Designing a nanobody against the UPF0250 protein IMCC3088_1564

A strand lysine stood out in this site because the starting nanobody engaged it through both backbone hydrogen bonds and a salt bridge. It belonged to the target, UPF0250 protein IMCC3088_1564 from Pseudomonadota. All structures and binding effects described here were computed, and none was measured.

Target sequence: MSQPEPPKIEFPCDYPVKILGRQCDHFETTIFEIVETHAPGFDRAQISRKVSREGTFCSLTITITATGEPQLAAMHQALMDSGLVNMVI

Starting nanobody (VHH): QVQLVESGGGLVQAGGSLRLSCAASGRTSSIIVMGWFRQAQGKEREFVATINRILGASYYTNSVKGRFTISRDDATNTVYLQMNSLKPEDTAIYYCAALDRRDINKGFFGDEFSYWGQGTQVTVSS

This is the structural model for those sequences.
């Protein structure tokens, strides 16, 4: 039976998370609230924003201090549960 | 320096199954997403499925949900696409792609995938 060999990430570390969803008035505010809950103190001045060519979709890349896989999993679930997020990468 | 090698394409009757494989080699420690895109003749390349190794999430385009399953084997750095209930509209060249976390901001979606295989043809006959 082969052993799993996942990527080796040493926690804590800076981890860029990219969140994609439909552009709307509340997208950024809702995403920021969720990320603050799970990764308090992220630097909002360093957020990267992109829009699709036709402006329908938005991505936010937010660099957080990742403290472990349980934190990342909980944040991912909360983002998907918001109903605003199509994909987290 | 990541190399992606696809295999498993071919000709199959509608309703049949194929399993695509994509083996990644080289400096893969920063690869966080692998996935499949496809391009039918005369059409733009489209997203099919992705799997994120860190977040544990898989995503599918709507037309393949329930029929295709993406999975990975971390011991061999290989990603699979199990394609069931194939339809003629699934005919395309299927490309494996990998996202290095350092390139996550290269574009909106699709453009940040820095590594691509050469593609494998899937042909579904009616």
């Amino acid at each position: 039976m082969s052993q799993p060999e996942p990527p080796k990430i040493e926690f804590p570390c800076d981890y860029p998370v990219k969140i994609l969803g439909r552009q709307c008035d509340h997208f950024e505010t809702t995403i920021f609230e969720i990320v603050e809950t799970h990764a308090p103190g992220f630097d909002r001045a360093q957020i990267s924003r992109k829009v699709s060519r036709e402006g329908t979709f938005c991505s936010l890349t937010i660099t957080i201090t990742a403290t472990g896989e349980p934190q990342l999993a909980a944040m991912h679930q909360a983002l998907m549960d918001s109903g605003l997020v199509n994909m987290v990468i | 320096q990541v190399q992606l090698v696809e295999s498993g394409g071919g000709l199959v009757q509608a309703g049949g199954s194929l399993r695509l494989s994509c083996a990644a080699s080289g400096r893969t420690s920063s690869i966080i997403v692998m996935g499949w895109f496809r391009q039918a003749q005369g059409k733009e390349r489209e997203f099919v499925a992705t799997i994120n190794r860190i977040l544990g999430a898989s995503y599918y385009t709507n037309s393949v949900k329930g029929r295709f399953t993406i999975s990975r084997d971390d011991a061999t750095n290989t990603v699979y696409l199990q394609m069931n209930s194939l339809k003629p509209e699934d005919t395309a060249i299927y490309y494996c792609a990998a996202l290095d976390r350092r390139d996550i901001n290269k574009g909106f979606f699709g453009d940040e995938f820095s590594y691509w295989g050469q593609g494998t043809q899937v042909t579904v006959s009616s």

Numbering ran sequentially along each chain, with no antibody scheme. The binder's CDR3 met that lysine, target Lys18, and the strands around it. CDR2 lay against the target helix bearing Leu72 and His76, while CDR1 touched the target's terminal Ile89. Each round mutated the parent, meaning the best design up to that point.

Round 1. The CDR1 mutation I32H was predicted to be beneficial and was carried forward. The isoleucine had made no steady contact, whereas histidine packed against target Ile9 and Tyr15 and hydrogen-bonded to the latter. A polar ring probably suited this partly aromatic patch.

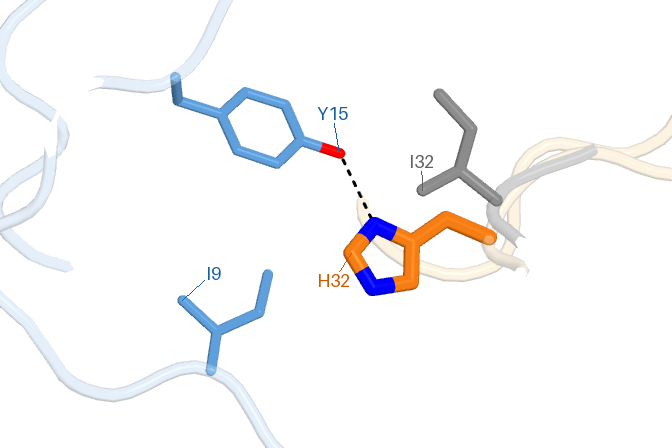
I32H beside target Ile9 and Tyr15, with the old side chain in gray, the new one in orange and target residues in blue. Throughout, dashed lines are the polar contacts of just the one model drawn; a bond that most other predictions lack is treated as absent in the text.

Round 2. With F108Y in CDR3, predicted affinity fell, and the parent stood. Tyrosine kept the backbone hydrogen bond to target Lys18 but lost phenylalanine's packing against target Leu20, Lys50 and Cys58. Binder His32 also lost its bond to target Tyr15. The added hydroxyl may have altered how the ring sat in this parent.

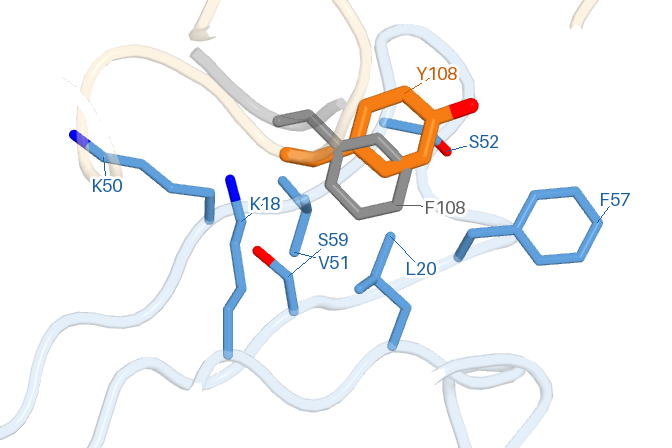
F108Y among target Lys18, Leu20, Lys50, Val51, Ser52, Phe57 and Ser59.

Round 3. I104Y, also in CDR3, was expected to hurt and was dropped. Like isoleucine, tyrosine covered target Pro16, Val17 and Lys18, and it added packing and a hydrogen bond at target Ile89. However, neighboring binder Asn105 lost its backbone bond to target Lys50, so the larger ring may have disturbed the loop.

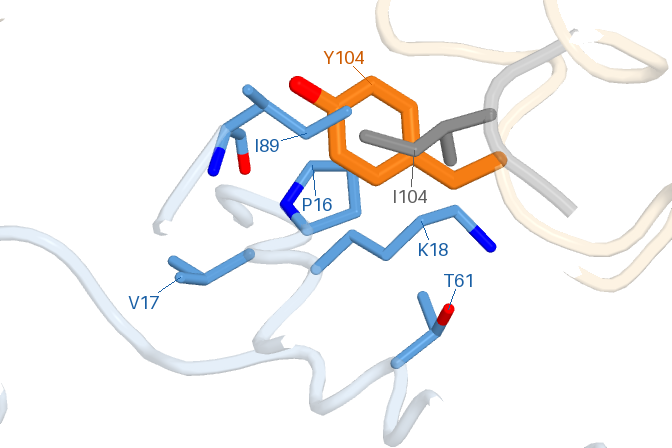
I104Y with target Pro16, Val17, Lys18, Thr61 and Ile89.

Round 4. The CDR2 mutation N52I was predicted to be neutral, leaving the parent unchanged. Asparagine had only grazed target Val88 and Ile89, while isoleucine rested against Ile89. Binder His32 meanwhile gave up target Ile9 and its bond to target Tyr15, and the gains and losses plausibly canceled.

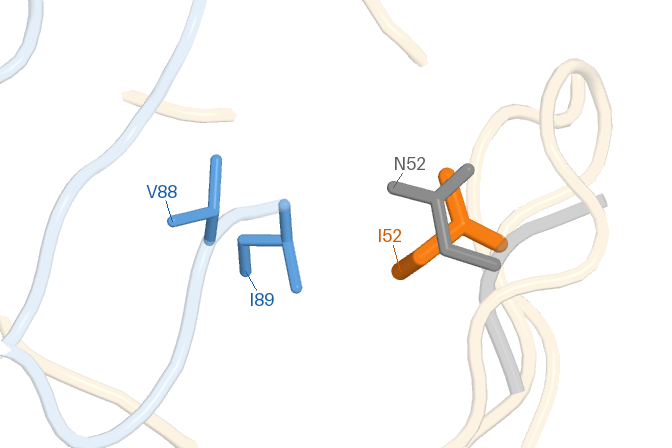
N52I near target Val88 and Ile89.

Round 5. V33A in CDR1, A57V in CDR2 and F108Y in CDR3 came together, and predicted affinity rose, giving a new parent. The smaller residue 33 nearly let go of target Ile89, residue 57 stayed on target His76, and binder Tyr108 now retained target Leu20 and Cys58. Binder His32 traded target Ile9 and its Tyr15 bond for contacts with target Pro16 and Ile89. No single mutation could take the credit, and F108Y alone had been unfavorable.

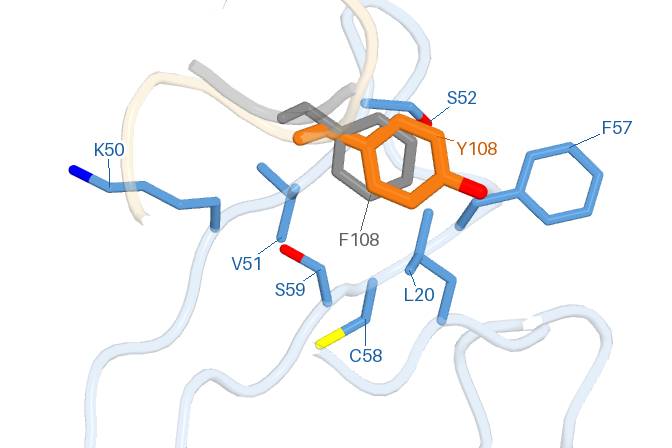
F108Y with target Leu20, Lys50, Val51, Ser52, Phe57, Cys58 and Ser59.

Round 6. N52I, tried again on the new parent, was expected to help and was kept. Here the asparagine had been hydrogen-bonded to target Tyr15. Isoleucine instead packed against target Ile89, and binder Ile54 gained target Leu72. Since the same mutation had earlier been neutral, its value apparently depended on its surroundings, perhaps on the room that binder Ala33 left beside target Ile89.

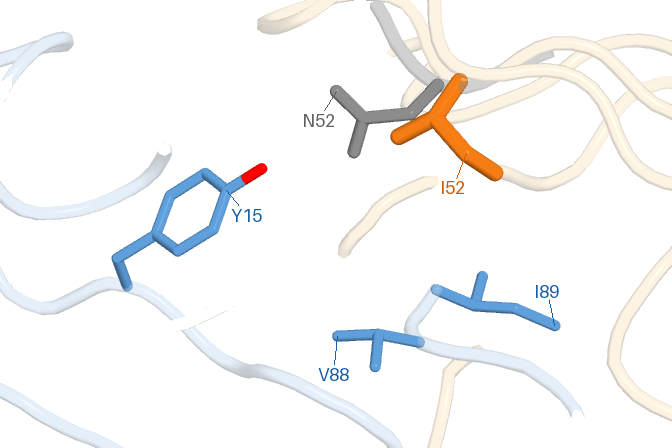
N52I with target Tyr15, Val88 and Ile89.

Round 7. Y59L in CDR2 was predicted to be strongly deleterious and was discarded. Tyrosine had hydrogen-bonded to target His76 and the Val88 backbone while lying against target Met87 and Val88. A leucine side chain cannot form such bonds, but the variant could not be placed reliably on the target, so its contacts remained unknown.

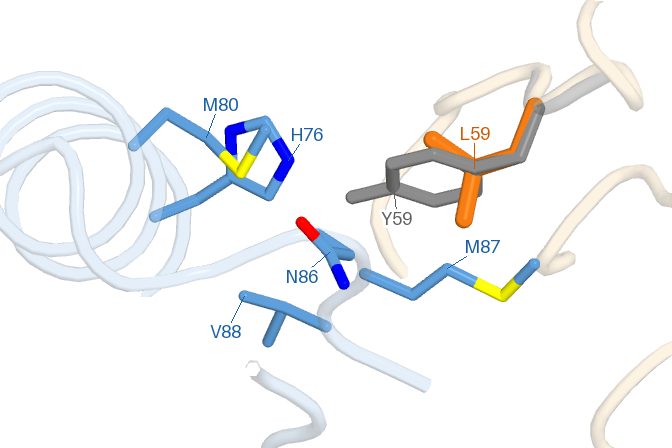
Y59L, laid onto the parent's pose, with target His76, Met80, Asn86, Met87 and Val88.

Round 8. Predicted affinity hardly moved with N105E in CDR3, and the parent was retained. Glutamate touched target Ser48 and Thr61 without asparagine's hydrogen bonds to them. New backbone bonds, from binder Lys106 to target Lys18 and from binder Tyr108 to target Ser59, may have compensated.

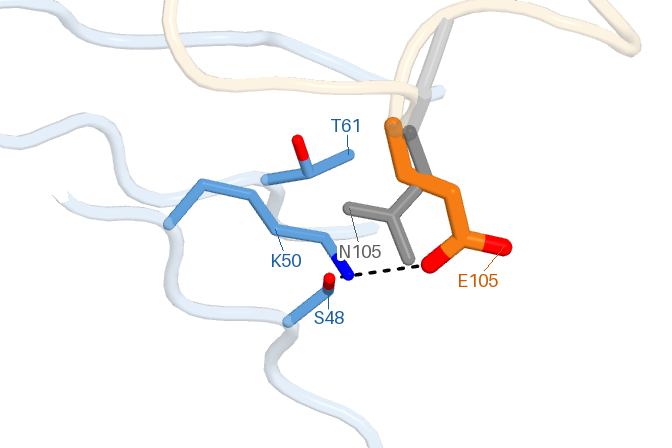
N105E beside target Ser48, Lys50 and Thr61.

Round 9. R53T in CDR2 was expected to make little difference and was not adopted. Arginine had leaned on Pro7 and Ile9 in the target's N-terminal loop, whereas threonine found no lasting partner. That packing evidently contributed little.

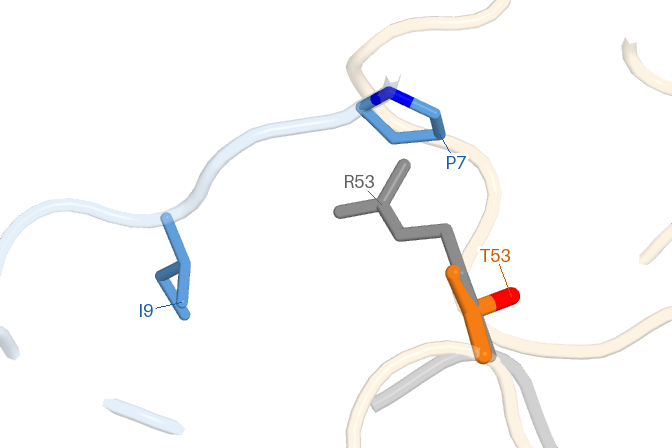
R53T near target Pro7 and Ile9.

Round 10. After I54R in CDR2, predicted affinity fell sharply, so isoleucine stayed. It had nestled among target Ile9, Tyr15, Glu69 and Leu72; arginine kept only Ile9, and the binder shifted on the target. A long, charged side chain probably fitted this largely nonpolar patch poorly, even with an acidic residue nearby.

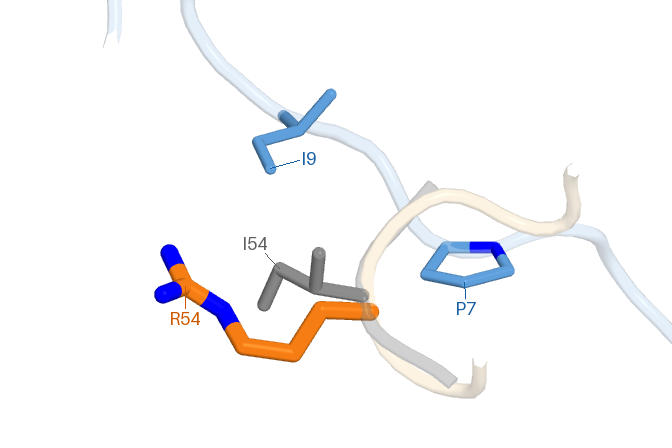
I54R, with the parent laid onto the new pose, beside target Pro7 and Ile9.

Round 11. Y59F in CDR2, combined with R101H and G107E in CDR3, was expected to hurt badly, and the set was rejected. In an altered pose, phenylalanine lay against target Leu72 and His76 without tyrosine's hydrogen bonds. Binder residue 101 lost target Pro16, and residue 107 lost its backbone bond to target Lys18. The missing hydroxyl was one plausible cause, but the effects could not be separated.

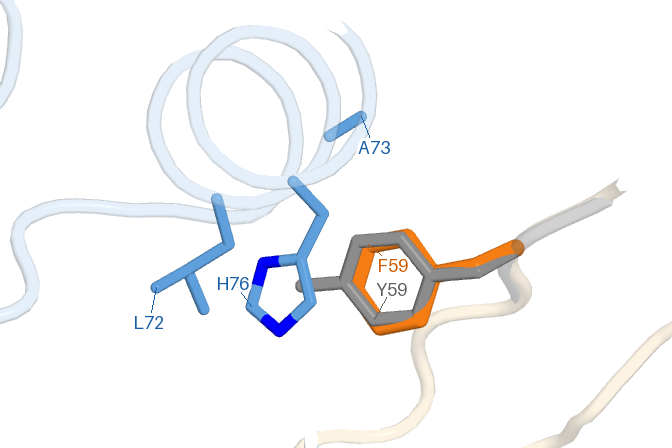
Y59F, with the parent laid onto the new pose, beside target Leu72, Ala73 and His76.

Round 12. I104W was predicted to be highly deleterious and was set aside. Tryptophan touched target Pro16 and Thr61 but gave up isoleucine's contacts with Val17 and Lys18, including the backbone bond. Binder Tyr108 lost its own bond to target Lys18, suggesting that the bulky ring pried CDR3 from the strand.

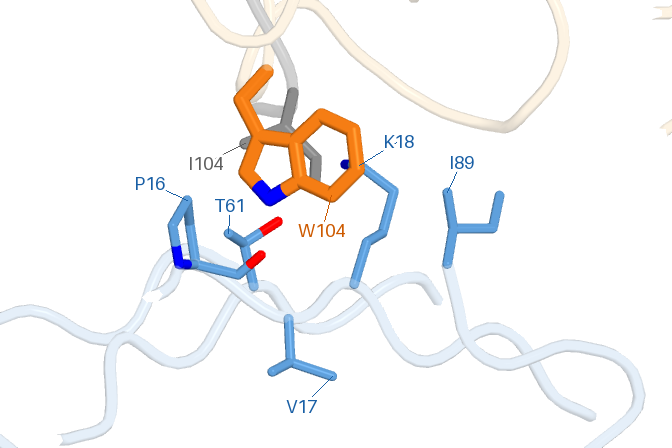
I104W with target Pro16, Val17, Lys18, Thr61 and Ile89.

Round 13. R53K left predicted affinity about level, and the parent remained. Lysine preserved the charge but not the packing against target Pro7 and Ile9. As with threonine, those contacts seemed dispensable.

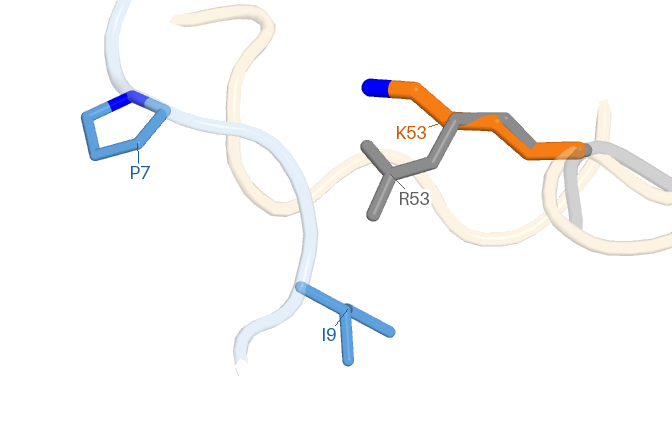
R53K near target Pro7 and Ile9.

Round 14. I104R brought a steep fall in predicted affinity and was not kept. Arginine retained the backbone bond to target Lys18, bonded to the target's Pro16 backbone and reached Ile89, but it no longer packed against Val17 or Lys18. Positive charge near that lysine may have been costly. Taken with tyrosine and tryptophan, the result pointed to a preference for a compact nonpolar side chain.

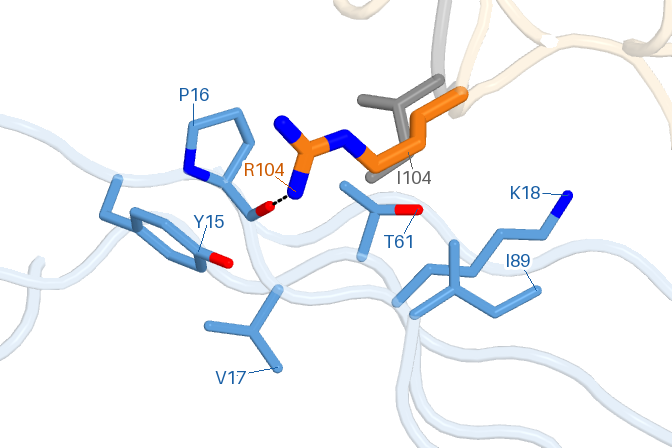
I104R among target Tyr15, Pro16, Val17, Lys18, Thr61 and Ile89.

Round 15. Y59A was expected to hurt greatly, and the parent held. Alanine merely brushed target Met87, and the hydrogen bonds to target His76 and Val88 vanished. A methyl group was presumably too short to bridge helix and strand as tyrosine had.

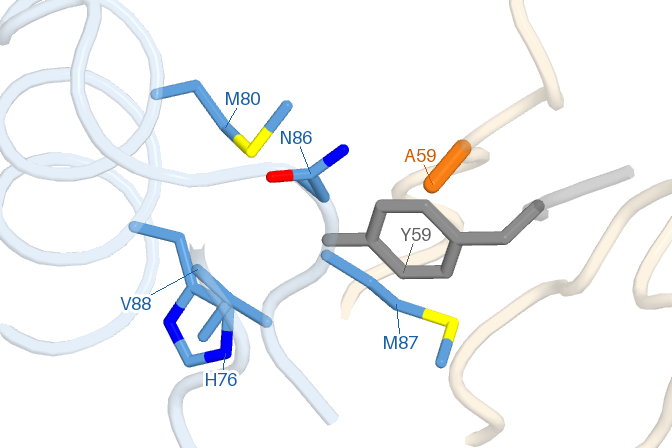
Y59A with target His76, Met80, Asn86, Met87 and Val88.

Round 16. Y59R, N105S and G107A together were predicted to be severely deleterious and were dropped. Arginine bonded to the backbone of target Asn86 in place of His76 and Val88, and serine lacked asparagine's bonds to target Ser48 and Thr61. Alanine kept the backbone bond to target Lys18, although binder Tyr108 lost its own. Replacing binder Tyr59 was a likely contributor, given the earlier rounds, but was not isolated here.

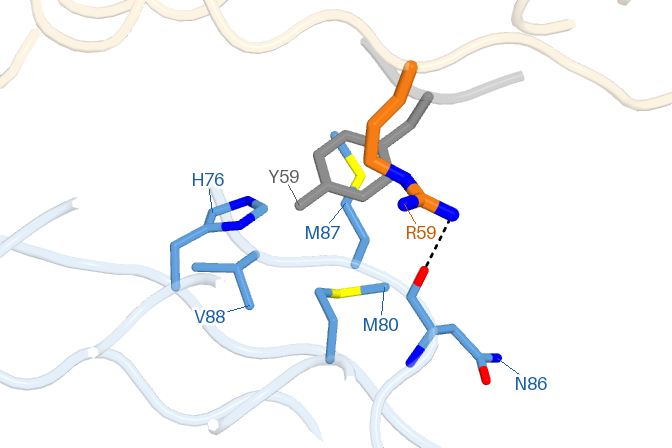
Y59R with target His76, Met80, Asn86, Met87 and Val88.

The best design overall came from round 6. It carried I32H, V33A, N52I, A57V and F108Y, and it was predicted to bind far better than the start, with a confidently modelled interface.

Final sequence: QVQLVESGGGLVQAGGSLRLSCAASGRTSSIHAMGWFRQAQGKEREFVATIIRILGVSYYTNSVKGRFTISRDDATNTVYLQMNSLKPEDTAIYYCAALDRRDINKGYFGDEFSYWGQGTQVTVSS

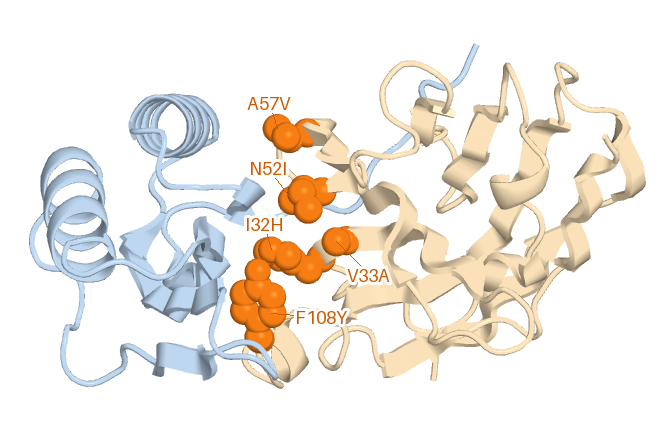
The whole final complex, with the target in pale blue, the binder in pale orange and side chains that differ from the start as orange spheres.

The predictions favored a binder that held CDR3 against target Lys18, with backbone hydrogen bonds from binder Ile104, Gly107 and Tyr108 and a salt bridge from Glu112. Aromatic rings at binder positions 108 and 109 covered the surrounding strands. The clearest preferences on the binder were for compact hydrophobic isoleucines at 54 and 104 and for tyrosine at 59, which both packed and hydrogen-bonded between target His76 and Val88.

Histidine at binder position 32 was also favored, while isoleucine at 52 helped only alongside Ala33, Val57 and Tyr108. Positions 53 and 105 tolerated the single mutations tried. The changes to avoid, by these predictions, were arginine at 54 or 104, a large ring at 104, and the loss of Tyr59.